Engineer: The target is small ribosomal subunit protein bS20 from Chelativorans sp.: MANTTSAKKAVRKIARRTAINKTRRSRVRTYVRKVEEAIASGDKGAAEAALKAAQPELMRAATRGVLHKNTAARKVSRLARRVKTLNA

The starting binder is this nanobody: QVQLQESGGGLVQPGSSLRLSCAASGFLFFFYSMAWVRQAPGKGPEWVSSIDEDGGRTWYATSVKGRFSISRDNPSKTLYLQMNSLRPEDSAVYYCARLFGDPGGGEEDYRGQGTQVTVSS

Modelled complex:
């Protein structure tokens, strides 16, 4: 079990509802994976569609305390930038 | 298929330096915080260091702070750990880990096969 300085800053939000948060984290990872797969295929349209589905899931994760809101916003922005630069 | 492949370990004397590398593939490297975790024989895993997605923030376990330096190169999809002033208690298998969640504190969701570091006089 890793114990980090940043883990201490987030412990209050993450420790609550550990079992529910594990399921919510898994759901977010699945949506992100679909964006990653679409990007790897080179299909910009599929990547845009996958991102459109993933964005609200990332933002809900922040609302539910699975991620800090700033982390969710950064992750959405980074995916959007990568999708925008696809030459599909 | 997330892949993390560590390298750069070896047998060295106390006071030596080593630089570990971790080559990443199968995922958007720049999207994730990364960490180094080590495991000595007969002990549980110990977090060593973490780095956020763009390398702007880094975190270190007290036992390595000031001696180890984590870095990443996103274009080459590579994570690094510079280990200076090595001590016998640093001997362990070192793993590269991908983190999901907040920078520096997220849960590990993948790790590599590890690279052995042995510090012995």

Where does it sit?

Analyst: Against a largely helical, positively charged surface. The target's R25, R29, R74, K75, R78 and R82 lie among nonpolar residues such as V28, V32 and L79, with acidic E36 and a loop from V66 to H68 alongside. Numbering is sequential along each chain, with no antibody scheme. Every verdict on binding is computed from a predicted structure, so neither is a measurement.

Engineer: With the start as our reference, take L to V at position 28 in the binder's CDR1. The leucine touches target E36 and I39, and its backbone hydrogen-bonds to E36.

Analyst: That candidate ranks far worse and has no reliable pose. Valine may be too short, or its branching next to the backbone may disturb the loop.

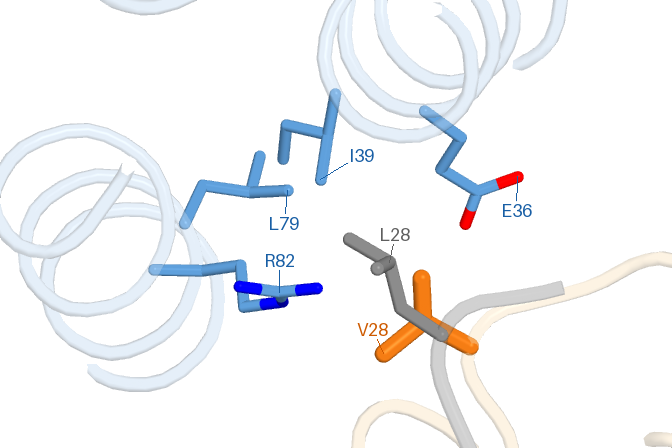
L to V at position 28, with the old side chain gray, the new one orange, and target E36, I39, L79 and R82 blue. Here and below, any dashes link polar atoms that lie close in one sampled model; a bond that most other predictions lack is treated as absent in the text.

Engineer: What about G to F at position 101 in CDR3? The glycine only grazes target L67, T71 and K75.

Analyst: The ranking is essentially unchanged, so the reference stays. The ring meets target R25, R29 and V66, and in a shifted pose binder F100 gains V32 and K75 while binder L28 loses I39. Gains and losses may cancel.

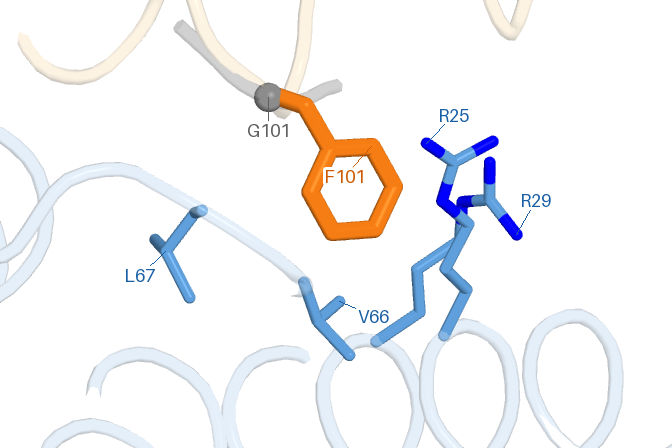
G to F at position 101, with target R25, R29, V66 and L67.

Engineer: Binder F100 rests against target R25, V28, R29 and L67. How does F to Y at position 100 fare?

Analyst: It is expected to be a far weaker binder, and cannot be placed with confidence. Perhaps the added hydroxyl finds neither room nor a partner.

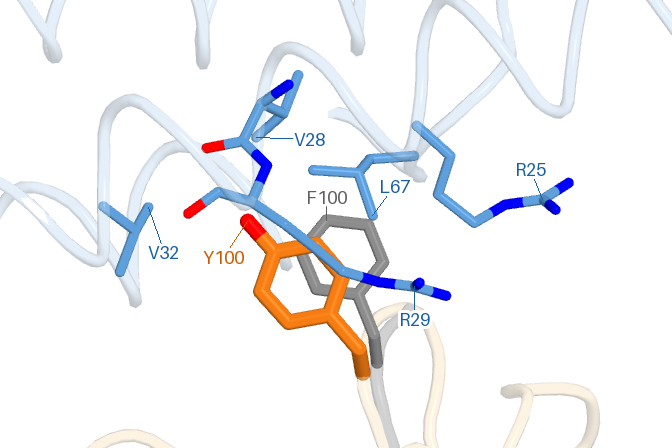
F to Y at position 100, among target R25, V28, R29, V32 and L67.

Engineer: In CDR2, E53 forms salt bridges with target R74 and K75. And E to L at position 53?

Analyst: It ranks worse, with an uncertain pose. Leucine cannot pair with those charges, which this reference may rely on.

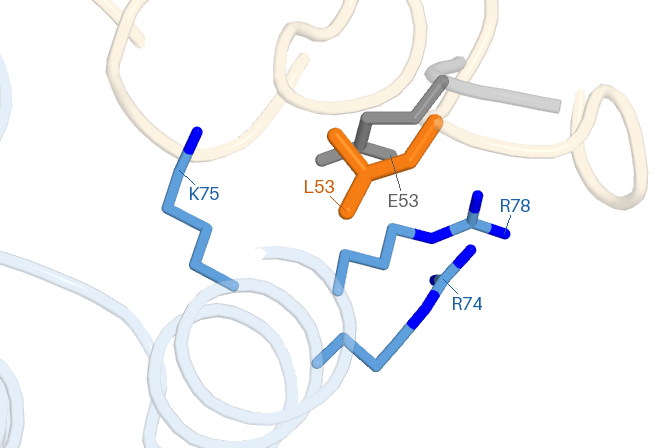
E to L at position 53, near target R74, K75 and R78.

Engineer: Back at the leucine on target E36 and I39, what does L to I at position 28 do?

Analyst: A weaker binder is expected, and no dependable pose emerges. Isoleucine has leucine's size but branches like valine, which suggests that shape matters here.

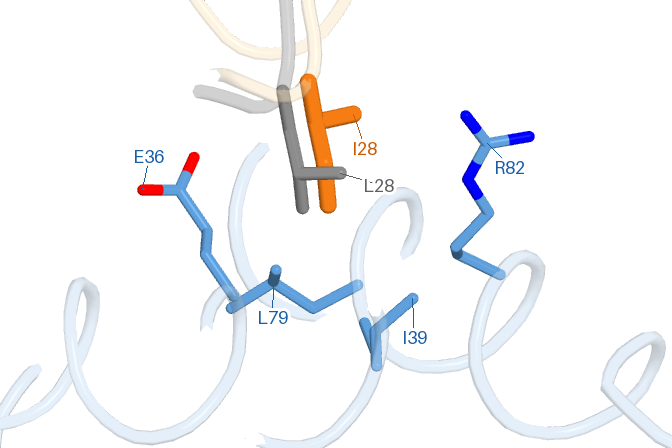
L to I at position 28, with target E36, I39, L79 and R82.

Engineer: Consider G to A at position 105, a CDR3 residue with no consistent target contact.

Analyst: The candidate ranks worse and its placement is unclear. Contacts don't explain this, though the loop may need glycine's flexibility.

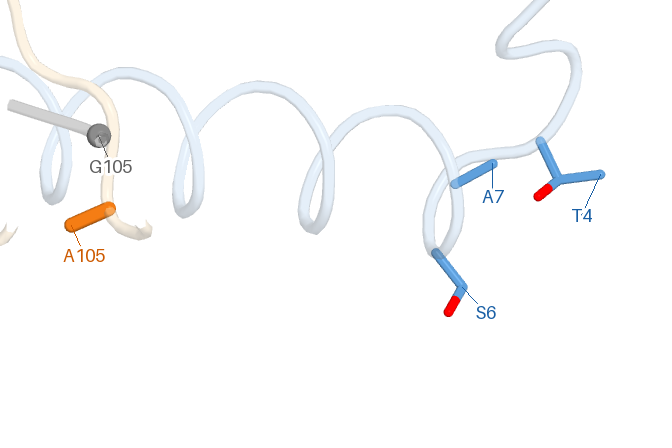
G to A at position 105, with target T4, S6 and A7.

Engineer: And F to H at position 30, where the CDR1 ring lies against target R78 and R82?

Analyst: That ranks worse, without a trustworthy pose. Arginines offer flat faces and nonpolar stems, which probably suit phenylalanine better than a smaller, more polar ring.

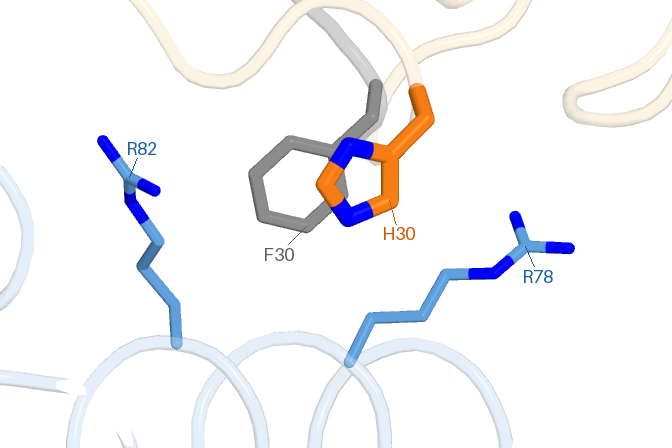
F to H at position 30, beside target R78 and R82.

Engineer: How about F to H at position 100, the ring on target R25, V28, R29 and L67?

Analyst: Predicted binding is far weaker, and the pose is unresolved. As with tyrosine, a more polar ring seems ill suited to this patch.

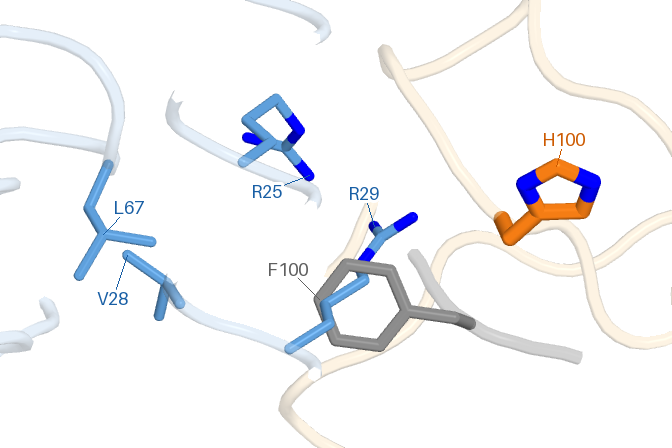
F to H at position 100, among target R25, V28, R29 and L67.

Engineer: In CDR1, F31 touches target V32, K75 and L79, with a backbone hydrogen bond to K75. What comes of F to L at position 31?

Analyst: It ranks far better and becomes the reference. Leucine keeps K75, L79 and the hydrogen bond, and trades V32 for E36. The pose shifts, so binder F100 reaches V32 and K75 and hydrogen-bonds to K75 through its backbone. Binder L28 loses I39, and binder E53 its bridge to K75. The smaller side chain plausibly lets CDR1 and CDR3 settle together around K75.

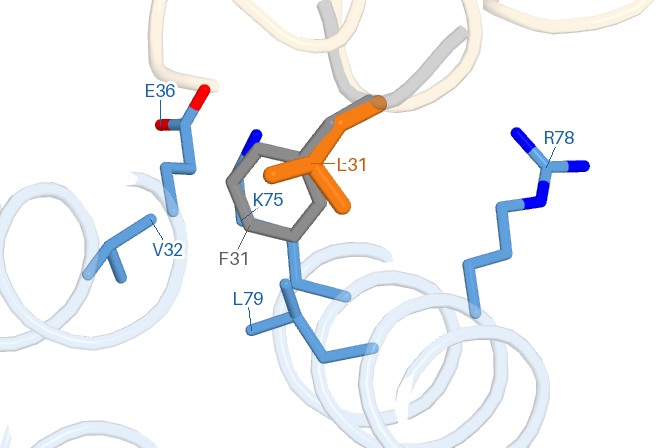
F to L at position 31, with target V32, E36, K75, R78 and L79.

Engineer: Binder F100 now contacts target V28, R29, V32, L67 and K75. What of F to I at position 100?

Analyst: It ranks far worse, with no convincing placement. Being nonpolar is apparently insufficient without the flat ring.

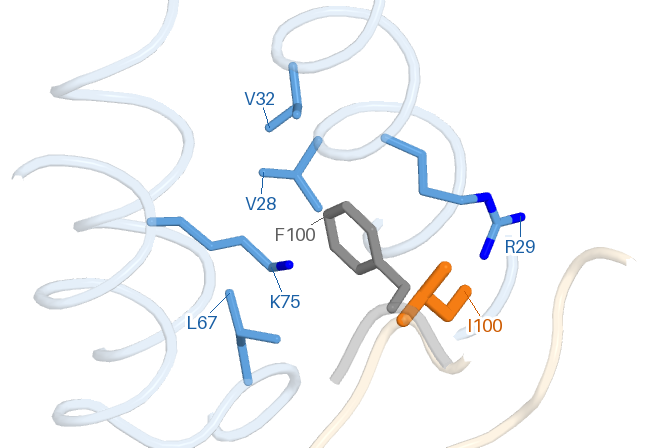
F to I at position 100, laid onto the earlier pose, with target V28, R29, V32, L67 and K75.

Engineer: Take L to K at position 31, where leucine meets target E36, K75 and L79.

Analyst: This is expected to be a much weaker binder, and its pose is in doubt. Although lysine could pair with E36, it likely puts an unwelcome charge beside K75 and nonpolar L79.

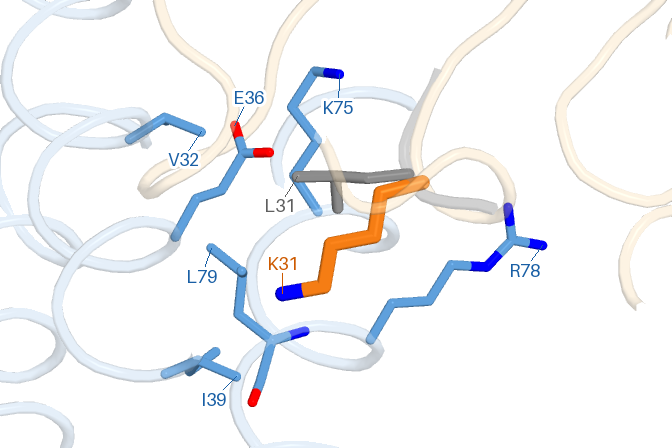
L to K at position 31, laid onto the earlier pose, near target E36, K75, R78 and L79.

Engineer: In this reference, binder E53 bridges to target R74 and R78. How does E to L at position 53 do here?

Analyst: It ranks about level, so glutamate stays. Leucine lies against both arginines, and that packing may make up for the salt bridges. The same substitution hurts the starting design, so its cost depends on context.

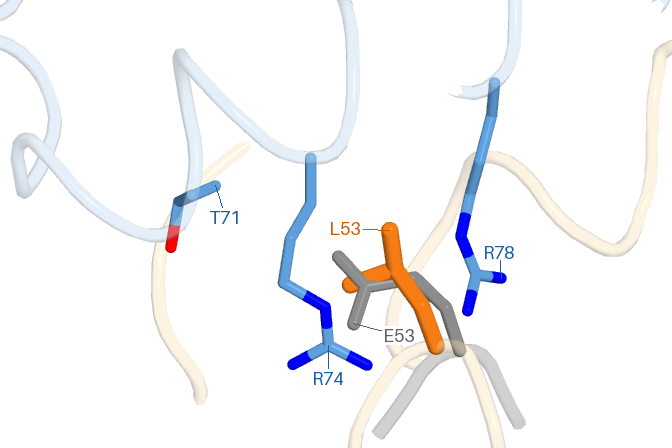
E to L at position 53, with target T71, R74 and R78.

Engineer: And G to F at position 101 on this reference, where glycine just brushes target L67 and T71?

Analyst: A stronger binder is expected, and this candidate, which keeps L31, becomes the reference. The ring covers target R25, V28, R29 and V66, though binder F100 loses L67. With L31 already favoring a shifted pose, the ring may now add packing at less cost.

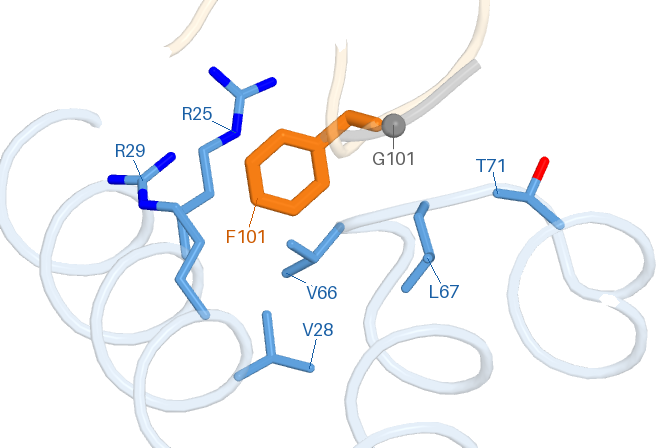
G to F at position 101, among target R25, V28, R29, V66, L67 and T71.

Engineer: What about L to D at position 28? The leucine still touches target E36 and hydrogen-bonds to it through the backbone.

Analyst: It ranks far worse. The pose moves, and aspartate forms a salt bridge with target R82 in place of the E36 contacts. Binder D109 gains a bridge to R29, but binder E53 loses its bridge to R78 and binder F101 loses V28. Repulsion from E36 is a likely cause.

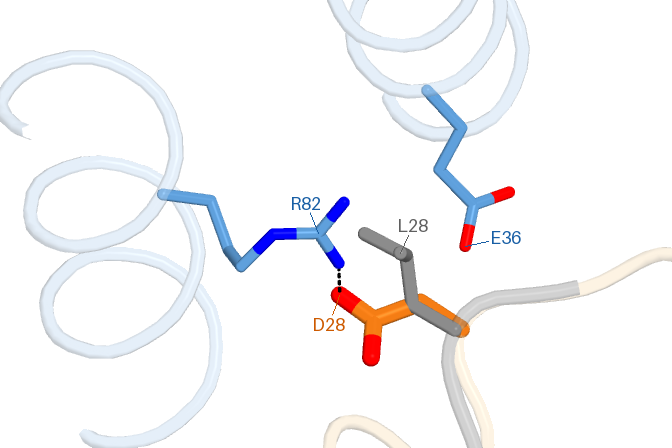
L to D at position 28, with the old binder laid onto the new pose near target E36 and R82.

Engineer: Next door, binder F27 makes only glancing contact with target E36. And F to H at position 27?

Analyst: Expected binding is weaker. Histidine skims E36 just as lightly, so the contacts offer no explanation. The phenylalanine may support CDR1's shape.

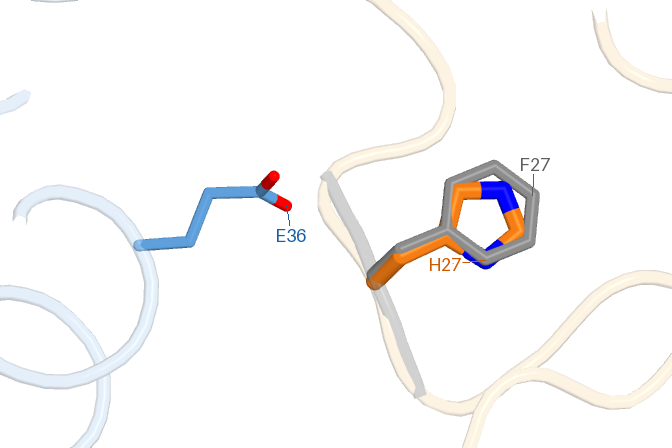
F to H at position 27, near target E36.

Engineer: Binder Y32 leans on target E36 and hydrogen-bonds to it. How does Y to L at position 32 rank?

Analyst: Far worse, and no pose is well supported. Leucine's side chain cannot make that hydrogen bond, which probably helps anchor CDR1.

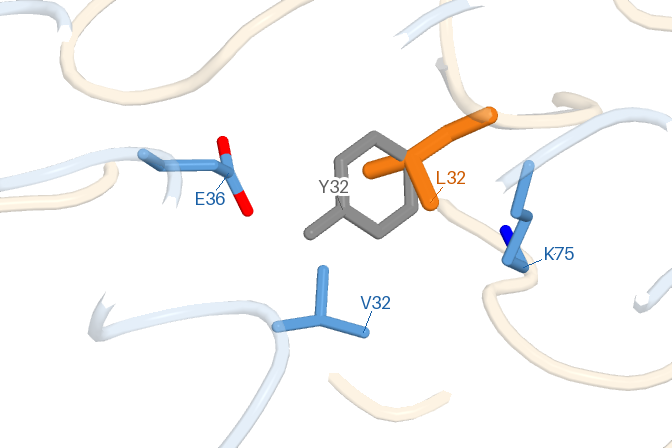
Y to L at position 32, laid onto the earlier pose, with target V32, E36 and K75.

Engineer: Consider F to W at position 100. The phenylalanine contacts target V28, R29, V32 and K75, with its backbone hydrogen bond to K75.

Analyst: The candidate is expected to be a far weaker binder. Tryptophan touches the same residues but loses the hydrogen bond, while binder F101 loses V28 and binder E53 its bridge to R78. The larger ring seems to push its surroundings out of position.

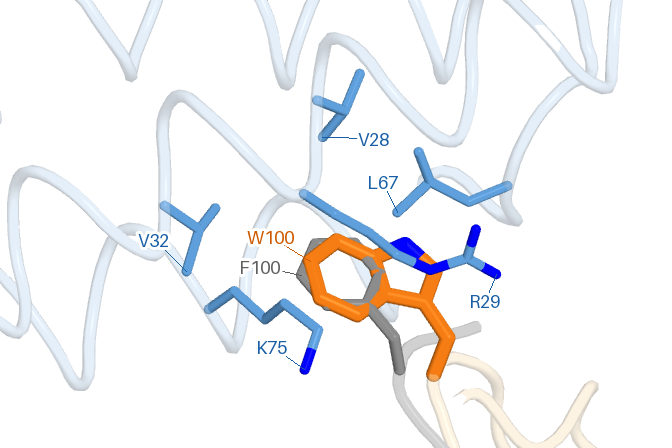
F to W at position 100, among target V28, R29, V32, L67 and K75.

Engineer: What happens with F to L at position 101, whose ring covers target R25, V28, R29 and V66?

Analyst: The ranking is far worse and the placement unreliable. Leucine may lack the broad face needed to lie along the arginines.

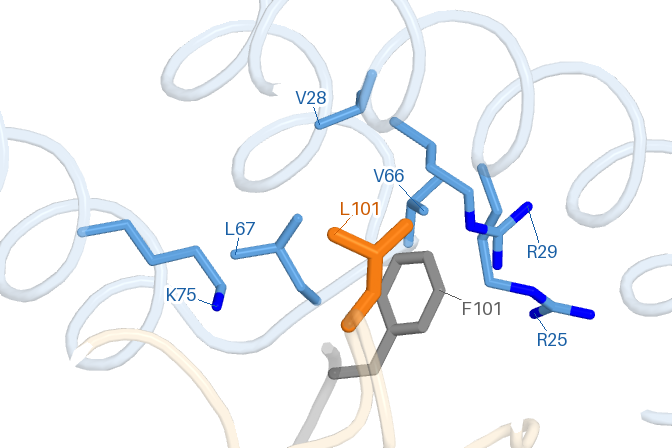
F to L at position 101, with target R25, V28, R29 and V66.

Engineer: And L to W at position 31, replacing the leucine against target E36, K75 and L79?

Analyst: It ranks far worse. Tryptophan reaches target V32, L58, K75 and L79 and adds a hydrogen bond to the K75 backbone. Binder L28, E53 and D54 also gain contacts, yet binder F100 loses its packing and hydrogen bond with K75. This resembles the start, suggesting that a bulky ring at 31 keeps F100 from seating fully.

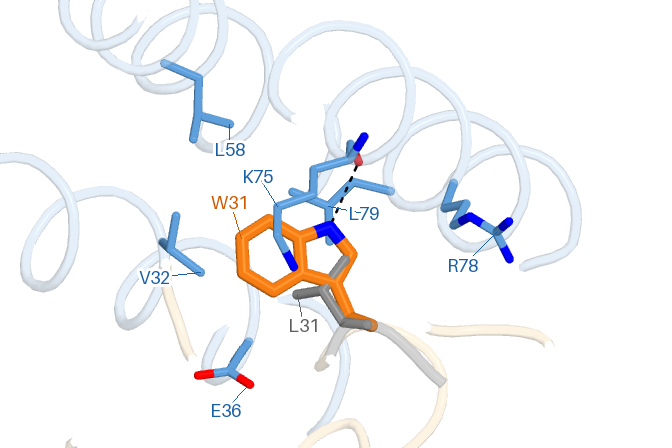
L to W at position 31, with target V32, E36, L58, K75, R78 and L79.

Engineer: Which candidate is best overall?

Analyst: The one combining F to L at position 31 with G to F at position 101. It ranks far better than the start, and its predicted interface is moderately confident. Its sequence is: QVQLQESGGGLVQPGSSLRLSCAASGFLFFLYSMAWVRQAPGKGPEWVSSIDEDGGRTWYATSVKGRFSISRDNPSKTLYLQMNSLRPEDSAVYYCARLFFDPGGGEEDYRGQGTQVTVSS

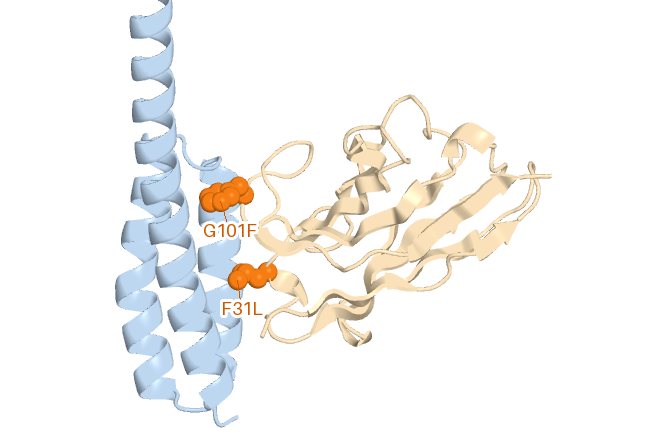
The whole final complex, with the target pale blue, the binder pale orange and the side chains that differ from the start as orange spheres.

Engineer: So what does this target want from a binder?

Analyst: The predictions favor closely fitted nonpolar side chains in CDR1 and CDR3, held by hydrogen bonds. In CDR1, that means leucine at 28 and tyrosine at 32 against target E36, phenylalanine at 30 on R78 and R82, and leucine at 31 against K75 and L79. In CDR3, they favor phenylalanine at both 100 and 101, covering the target's valines and arginines, with the backbones of binder 31 and 100 both bonded to target K75.

Binder D102 hydrogen-bonds to target H68 and T71, and binder D54 pairs with R78, though no substitution tests either. Binder position 53 takes glutamate or, once L31 is present, leucine.

The predictions disfavor large rings or lysine at 31, aspartate or branching next to the backbone at 28, histidine at 30, leucine at 32 or 101, and every replacement tried at 100. They also favor keeping binder F27 and G105 despite their scant contact. Extra contacts or a new salt bridge do not by themselves make a candidate rank better.